Designing a nanobody against CutA

The starting design is a nanobody (VHH) modelled against CutA, a bacterial divalent-cation tolerance protein. All structures and outcomes described here come from computation, not from measurement.

Target sequence: MAPTALVVLTTLATDADARTLVTALLAERLIACGTLLPAGRSLYRWEGEVSEESEVVVLLKTDVSRWEALCRAVRERHPYEVPELLALRVDQGFEPYLSWLTSEVVG

Starting nanobody: EVQLLESGGGLVQPGGSLRLSCAASGFTFSEYAMSWVRQAPGKGPEWVSGIKSKTGSTYYARSVEGRFTISRDNSKNTLYLQMNSLRAEDTAVYYCAKHSGRGDIRNTSYFDHRGQGTLVTVSS

Backbone model:
């Protein structure tokens, strides 16, 4: 049976904004964990031109059962006009970690 | 051609209220986040408030939170700023600004258009 865990990608402009978002999502039990990576560079096309900006990548760990609620919370809380919010389904995981993850958001 | 026309400024005493309007044309208003930016004499621009296009979520600078309310009416292509409990430090030219990217709506580097502004003077 495949795990129901998700790793959800999002980005924010600063570490402080990322910490604010992750803290709010944890308080609502929409995620079990948020990992902030060191700031990187994002390049993307917007209205025919390449834009480049510094961003903090955030890895949110949650369960498929929380996906719709997480989307609603991010749409309201995330300061970007069009935030990145991409869910990656976990194919395999260490079972005690998966159990912990589920108990924090489903349980 | 994108056009933004602010109105509603004027002279008001401390503690008073004003409602600013911004008439937008030349783009699909409902698809873009919009902001109010102000510039006091001799100072750089300061982002005041913004409203997202997709969710209608509103954001405020700490200096105005609780006193100002941003809103939009997509059927009239109009952005509004209700300013209450005005203080002398709110004196500035207020500009309506159109957001041009997917990023943080508070970041003024993403604004691609603004109007000519409307002057708000808060003075005894």
């Amino acid at each position: 049976m495949a795990p129901t865990a998700l790793v959800v990608l999002t980005t924010l402009a600063t570490d402080a904004d990322a910490r604010t978002l992750v803290t709010a999502l944890l308080a609502e039990r929409l995620i079990a964990c948020g990992t902030l990576l060191p700031a990187g560079r994002s390049l993307y096309r917007w209205e025919g031109e390449v834009s480049e900006e510094s961003e903090v990548v955030v890895l949110l760990k949650t369960d498929v059962s929380r996906w719709e609620a997480l989307c609603r919370a991010v749409r309201e809380r995330h300061p970007y006009e069009v935030p990145e919010l991409l869910a990656l389904r976990v194919d395999q995981g260490f079972e005690p970690y998966l159990s912990w993850l589920t108990s924090e958001v489903v349980g | 051609e994108v056009q933004l026309l602010e109105s509603g400024g004027g002279l008001v005493q401390p503690g008073g209220s004003l409602r600013l309007s911004c008439a937008a044309s030349g783009f699909t208003f409902s698809e873009y986040a919009m902001s109010w930016v102000r510039q006091a004499p001799g100072k750089g621009p300061e982002w005041v408030s913004g409203i997202k296009s997709k969710t209608g979520s509103t954001y405020y600078a700490r200096s105005v939170e609780g006193r100002f309310t941003i809103s939009r009416d997509n059927s009239k292509n109009t952005l509004y700023l209700q300013m209450n409990s005005l203080r002398a430090e709110d004196t500035a030219v207020y500009y309506c600004a159109k957001h041009s990217g997917r990023g943080d709506i508070r970041n003024t580097s993403y604004f691609d258009h603004r109007g000519q502004g409307t002057l708000v003077t808060v003075s005894s």

Residues are numbered sequentially along each chain, not by an antibody scheme. The nanobody sits mainly on a target loop running from His78 to Val82 and on the end of the preceding helix, Arg75 to Arg77. CDR2 meets both helix and loop, while CDR3 pairs its backbone with the loop and forms salt bridges to target Asp17 and Glu55. CDR1 adds hydrogen bonds to target Glu47 and Glu81. Each substitution below is made in the nanobody, on the running best.

What does Tyr59→Trp in CDR2 do to the starting design? The modelled interface improves, and this design becomes the running best. Tyrosine hydrogen-bonds to the backbone of target Glu76 and His78 and rests against Pro79. Tryptophan gives up those bonds but lies across target Arg77, His78 and Pro79, suggesting that broad packing is worth more at this junction of helix and loop.

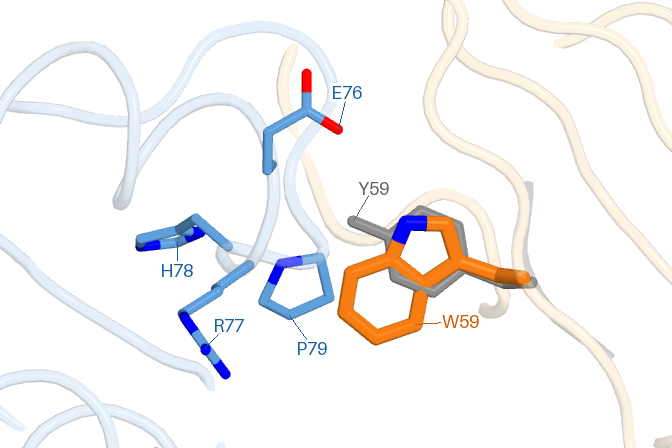
Tyr59→Trp, with the old side chain in gray, the new one in orange and target Glu76, Arg77, His78 and Pro79 in blue. The close-ups each come from a single predicted structure, whose polar contacts are dashed; the discussion ignores those that don't recur across predictions.

How does the CDR2 pair Lys52→Tyr + Ser57→Tyr fare? Predicted binding is far weaker, and the pair is dropped. Lys52 normally donates hydrogen bonds to the backbone of target His78 and Tyr80, whereas Ser57 only grazes the helix. The new design cannot be placed reliably on CutA. Losing the lysine's amino group is a plausible cause, but this design cannot separate the two substitutions.

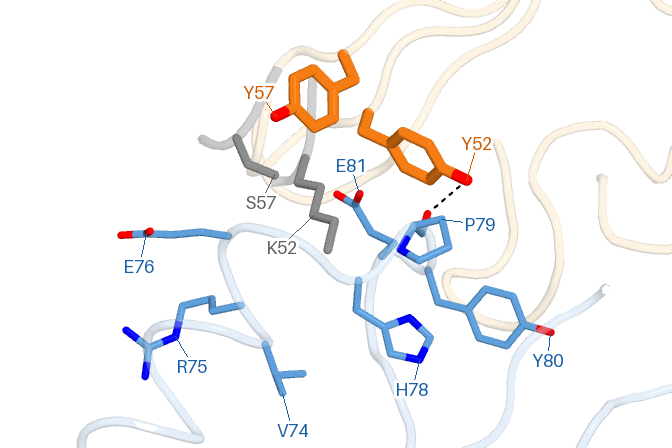
Lys52→Tyr + Ser57→Tyr near target Arg75, Glu76, His78 and Tyr80.

Where does Ser53→Asn, also in CDR2, rank? It ranks lower than the running best. Serine hydrogen-bonds to target Glu81 through both backbone and hydroxyl, while asparagine hardly engages it. Although both are polar, serine's short hydroxyl probably has the geometry this carboxylate needs.

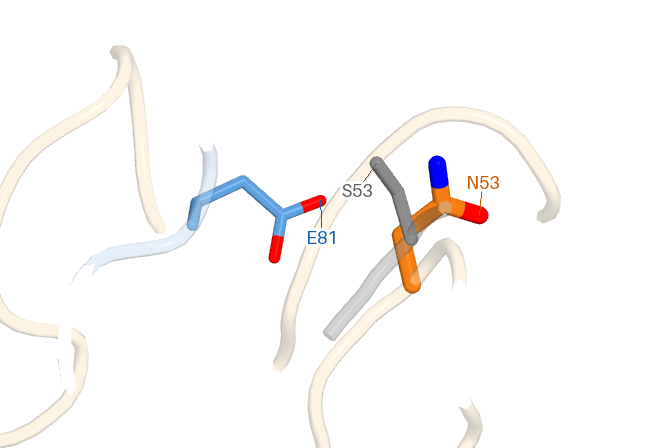
Ser53→Asn beside target Glu81.

What happens with Gly101→Phe in CDR3? The modelled interface deteriorates. Glycine brushes target Trp46 and Glu81, and phenylalanine finds no lasting partner. Despite some gains elsewhere, hydrogen bonds vanish between nanobody Ala33 and target Glu81 and between nanobody Tyr110 and target Glu53, so the ring seems to disturb the surrounding fit.

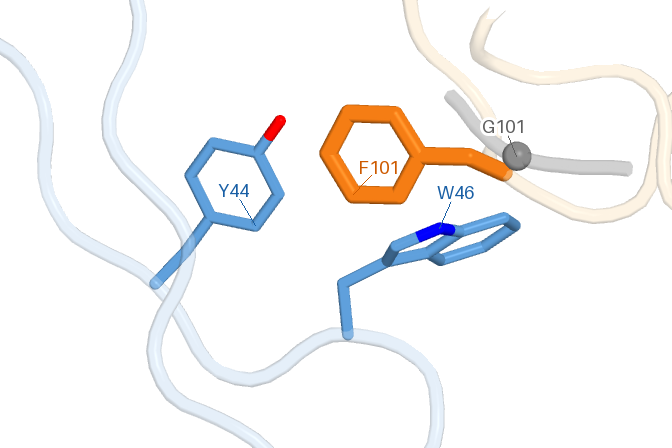
Gly101→Phe with target Tyr44 and Trp46.

How does Arg102→Pro, next along CDR3, compare? It is inferior by the score. Proline retains arginine's backbone bonds with target Glu81 and Val82 and its packing against Val82, and adds contact with target Trp46. These local contacts do not explain the decline, though the loss of nanobody Ala33's bond to target Glu81 may contribute.

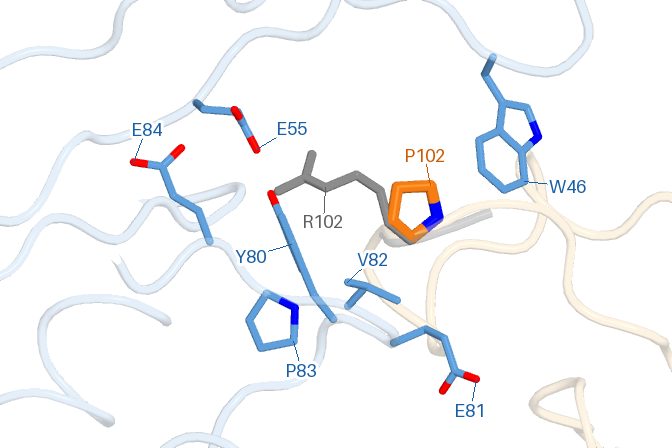
Arg102→Pro among target Trp46, Glu55, Glu81 and Val82.

What is the effect of Thr55→Trp in CDR2? It is predicted to boost binding and is carried forward. Both residues lie against target Arg75, but a flat indole probably covers the long arginine side chain better. Nanobody Ser57 also gains a hydrogen bond to that arginine's backbone, and nanobody Arg102 gains contact with target Tyr44.

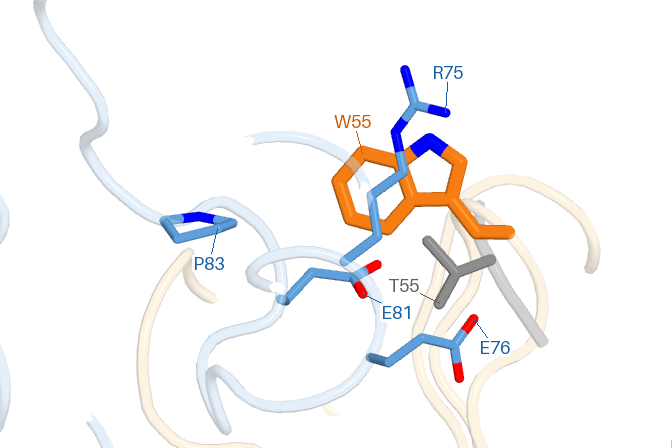
Thr55→Trp near target Arg75, Glu76, Glu81 and Pro83.

What follows from Ser53→Lys in CDR2? The design ranks far lower. Lysine might seem a natural partner for target Glu81, yet it merely leans against that residue without forming a salt bridge. Serine's hydrogen bonds disappear, as does the one from nanobody Ala33. Precise hydrogen bonding appears to matter more here than opposite charge.

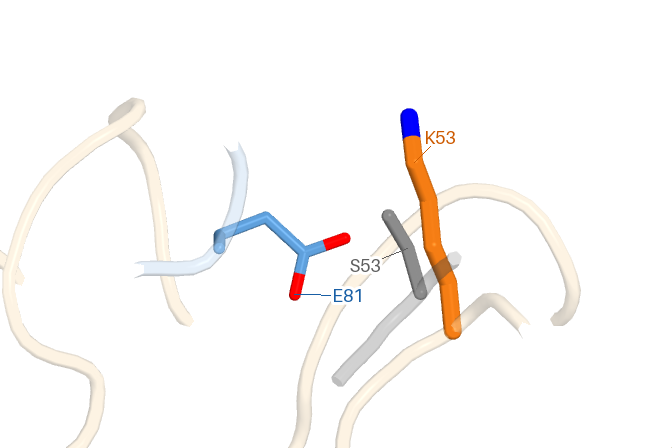
Ser53→Lys beside target Glu81.

How does the interface respond to Lys52→Gly in CDR2? It deteriorates sharply in the model, leaving no dependable binding arrangement. Glycine has no side chain to replace lysine's bonds to the backbone of target His78 and Tyr80. Because this substitution is made alone, it points to Lys52 as an anchor.

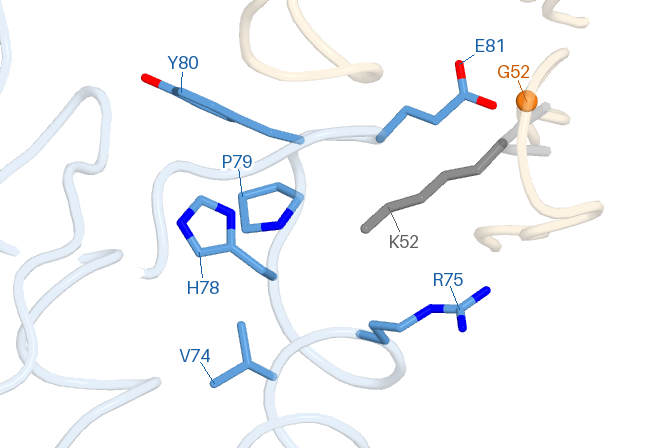
Lys52→Gly with target Arg75, His78, Pro79 and Tyr80.

What does Gly101→Met in CDR3 bring? Predicted binding is much weaker. Methionine only skims target Glu81 and Val82, offering little more than glycine. Meanwhile nanobody Ala33 and Ser57 lose their hydrogen bonds to target Glu81 and Arg75, respectively, suggesting that even a flexible side chain here shifts how the nanobody sits.

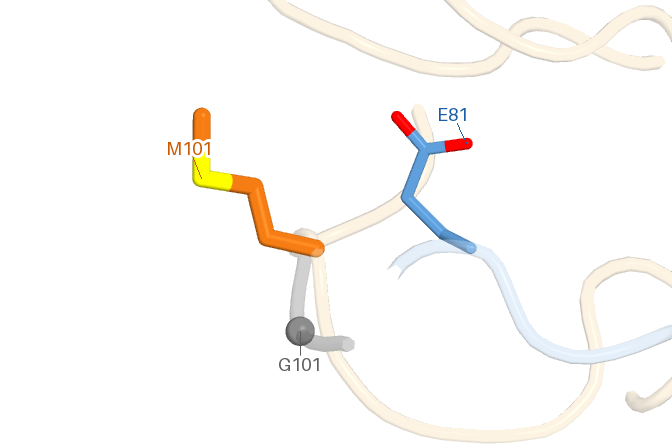
Gly101→Met near target Glu81, with the old nanobody laid onto the new pose.

And what of the smaller change Gly101→Ala? It is predicted to diminish binding greatly. Alanine makes no consistent target contact, and its neighbor Arg102 loses its salt bridge to target Glu55, its packing against Tyr80 and its backbone bond with Glu81. Since even a methyl group is costly, CDR3 may depend on a backbone shape that glycine adopts most easily.

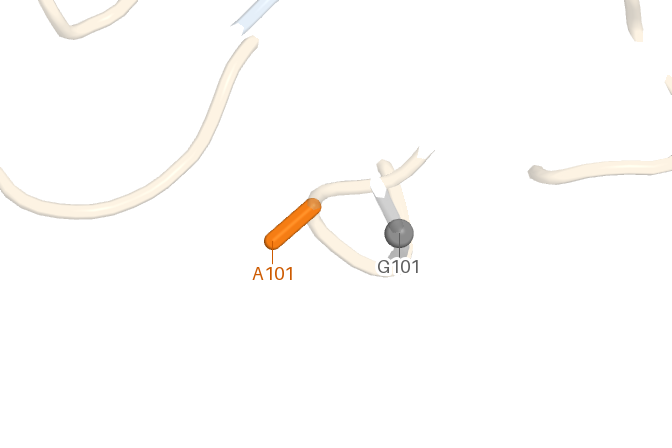
Gly101→Ala, with the old nanobody laid onto the new pose and no target residue close enough to draw.

How does Ile105→Glu in CDR3 turn out? It is far inferior by the score. Isoleucine pairs its backbone with target Pro79 and rests against target Glu81, while the glutamate design has no reliable placement. A likely reason is that a nonpolar contact gives way to a negative charge beside another negative charge.

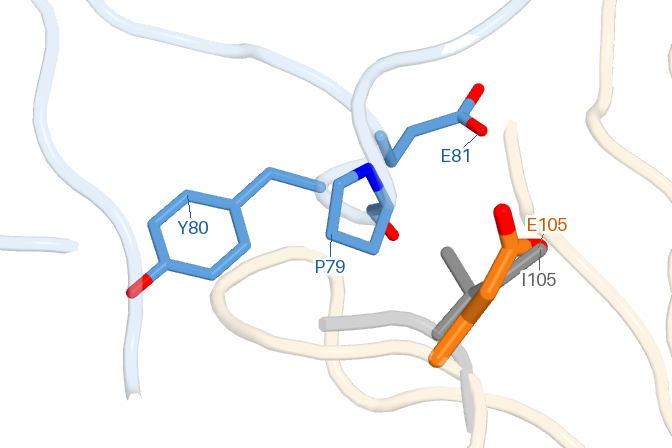
Ile105→Glu beside target Pro79, Tyr80 and Glu81.

What comes of Asp104→Glu in CDR3? Predicted binding is weaker. Either acid lies against target Pro79 and Tyr80, close to the like charge of target Asp17. The extra length may nudge the loop, since nanobody Arg102 loses its contact with target Tyr80 and a hydrogen bond to the backbone of Val82.

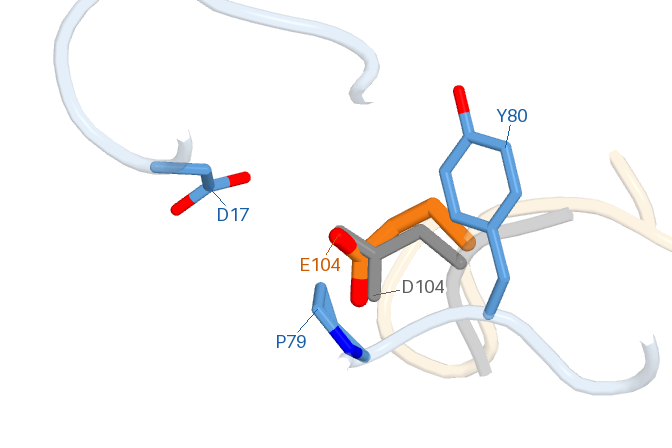
Asp104→Glu near target Asp17, Pro79 and Tyr80.

Where does Arg106→Lys in CDR3 leave the design? It ranks lower. The salt bridge to target Asp17 survives, but arginine's packing against target Pro79 does not, and nanobody Ala33 and Arg102 also lose contacts with the target loop. Arginine apparently contributes through its shape as well as its charge.

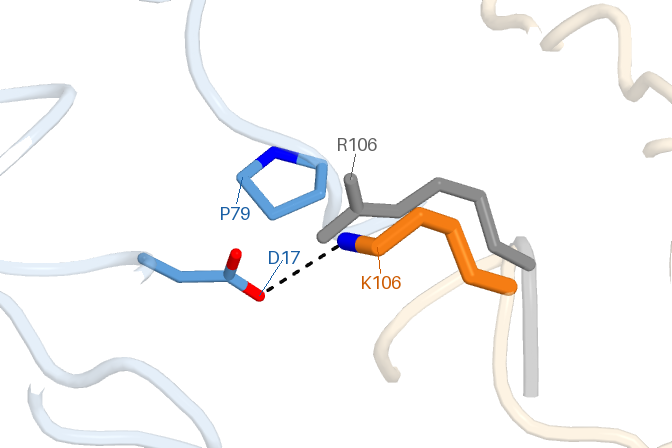
Arg106→Lys with target Asp17 and Pro79.

What does His99→Phe, near the start of CDR3, do? Predicted binding is stronger, making this the running best. Histidine has no persistent target contact, whereas phenylalanine settles against target Glu81, plausibly along the nonpolar part of its side chain. That gain seems to outweigh nanobody Arg102's loss of contact with target Tyr80 and of a hydrogen bond to Val82.

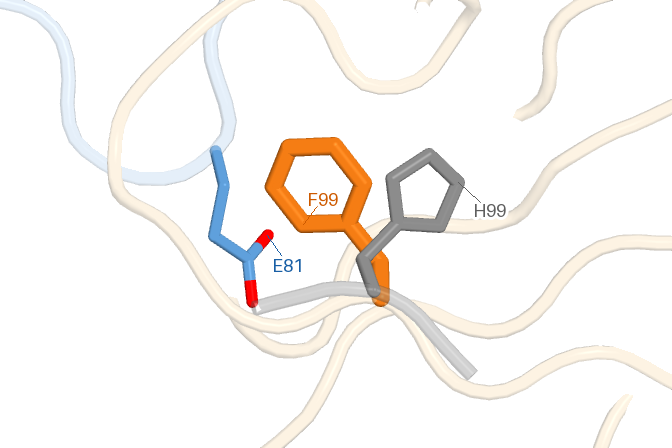
His99→Phe beside target Glu81.

How does Ser57→Val + Asn107→Asp, in CDR2 and CDR3 respectively, compare? The design is superior by the score, and both substitutions are kept. Valine trades serine's bond to the target Arg75 backbone for packing against Arg75 and Glu76, while position 107 has no regular target contact before or after. Nanobody Arg102 regains contact with target Tyr80, and nanobody Lys52 loses contact with target Pro79. Better coverage of the helix could explain the gain, but neither substitution is tested alone.

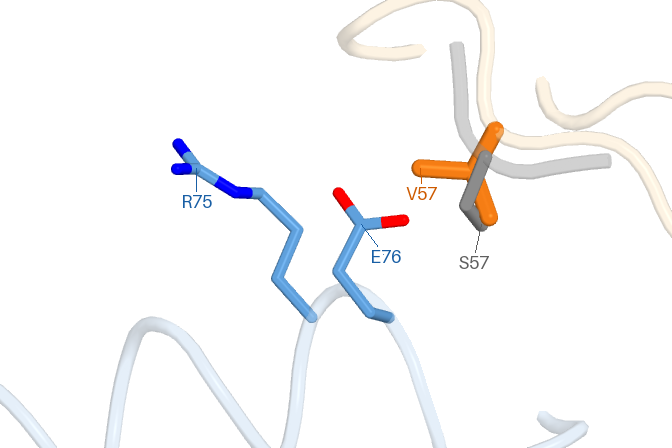
Ser57→Val beside target Arg75 and Glu76.

What is the result of Asp104→Tyr in CDR3? The modelled interface deteriorates severely, and no trustworthy placement emerges. Tyrosine removes the like charge near target Asp17, but aspartate also fits against target Pro79 and Tyr80. Together with the glutamate result, this suggests that the site has little room for a larger side chain.

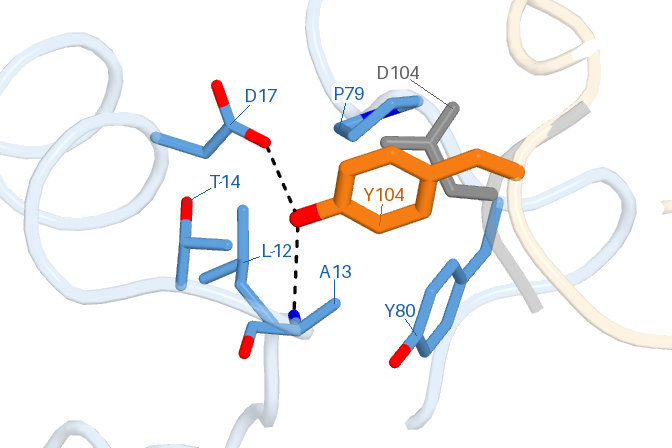
Asp104→Tyr among target Thr14, Asp17, Pro79 and Tyr80.

The best design overall carries Thr55→Trp + Ser57→Val + Tyr59→Trp + His99→Phe + Asn107→Asp. It ranks far higher than the starting design, and its interface is predicted with confidence.

Final nanobody: EVQLLESGGGLVQPGGSLRLSCAASGFTFSEYAMSWVRQAPGKGPEWVSGIKSKWGVTWYARSVEGRFTISRDNSKNTLYLQMNSLRAEDTAVYYCAKFSGRGDIRDTSYFDHRGQGTLVTVSS

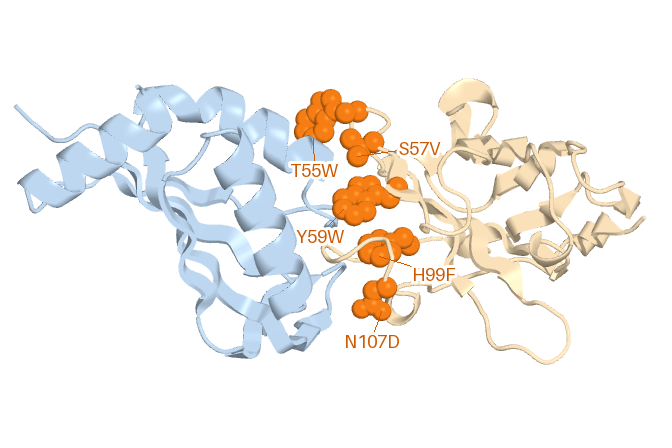
The whole final complex, with the target in pale blue, the nanobody in pale orange and side chains that differ from the start as orange spheres.

Against CutA, the predictions favor a binder that holds the target loop around Glu81 with precise hydrogen bonds. In the nanobody, that means the amino group of Lys52, the small hydroxyl of Ser53, and backbone bonds from Ala33, Arg102, Gly103 and Ile105. They favor keeping glycine at 101, a short aspartate at 104, nonpolar isoleucine at 105, and arginines at 102 and 106, which reach target Glu55 and Asp17.

Around that core, the predictions favor added packing: tryptophans at nanobody positions 55 and 59 over the end of the target helix, phenylalanine at 99 against target Glu81, and valine at 57, supported only in combination with aspartate at 107. They disfavor replacing the nanobody's Lys52 or Ser53, adding a side chain at 101, enlarging 104, or putting proline at 102, an acid at 105 or lysine at 106.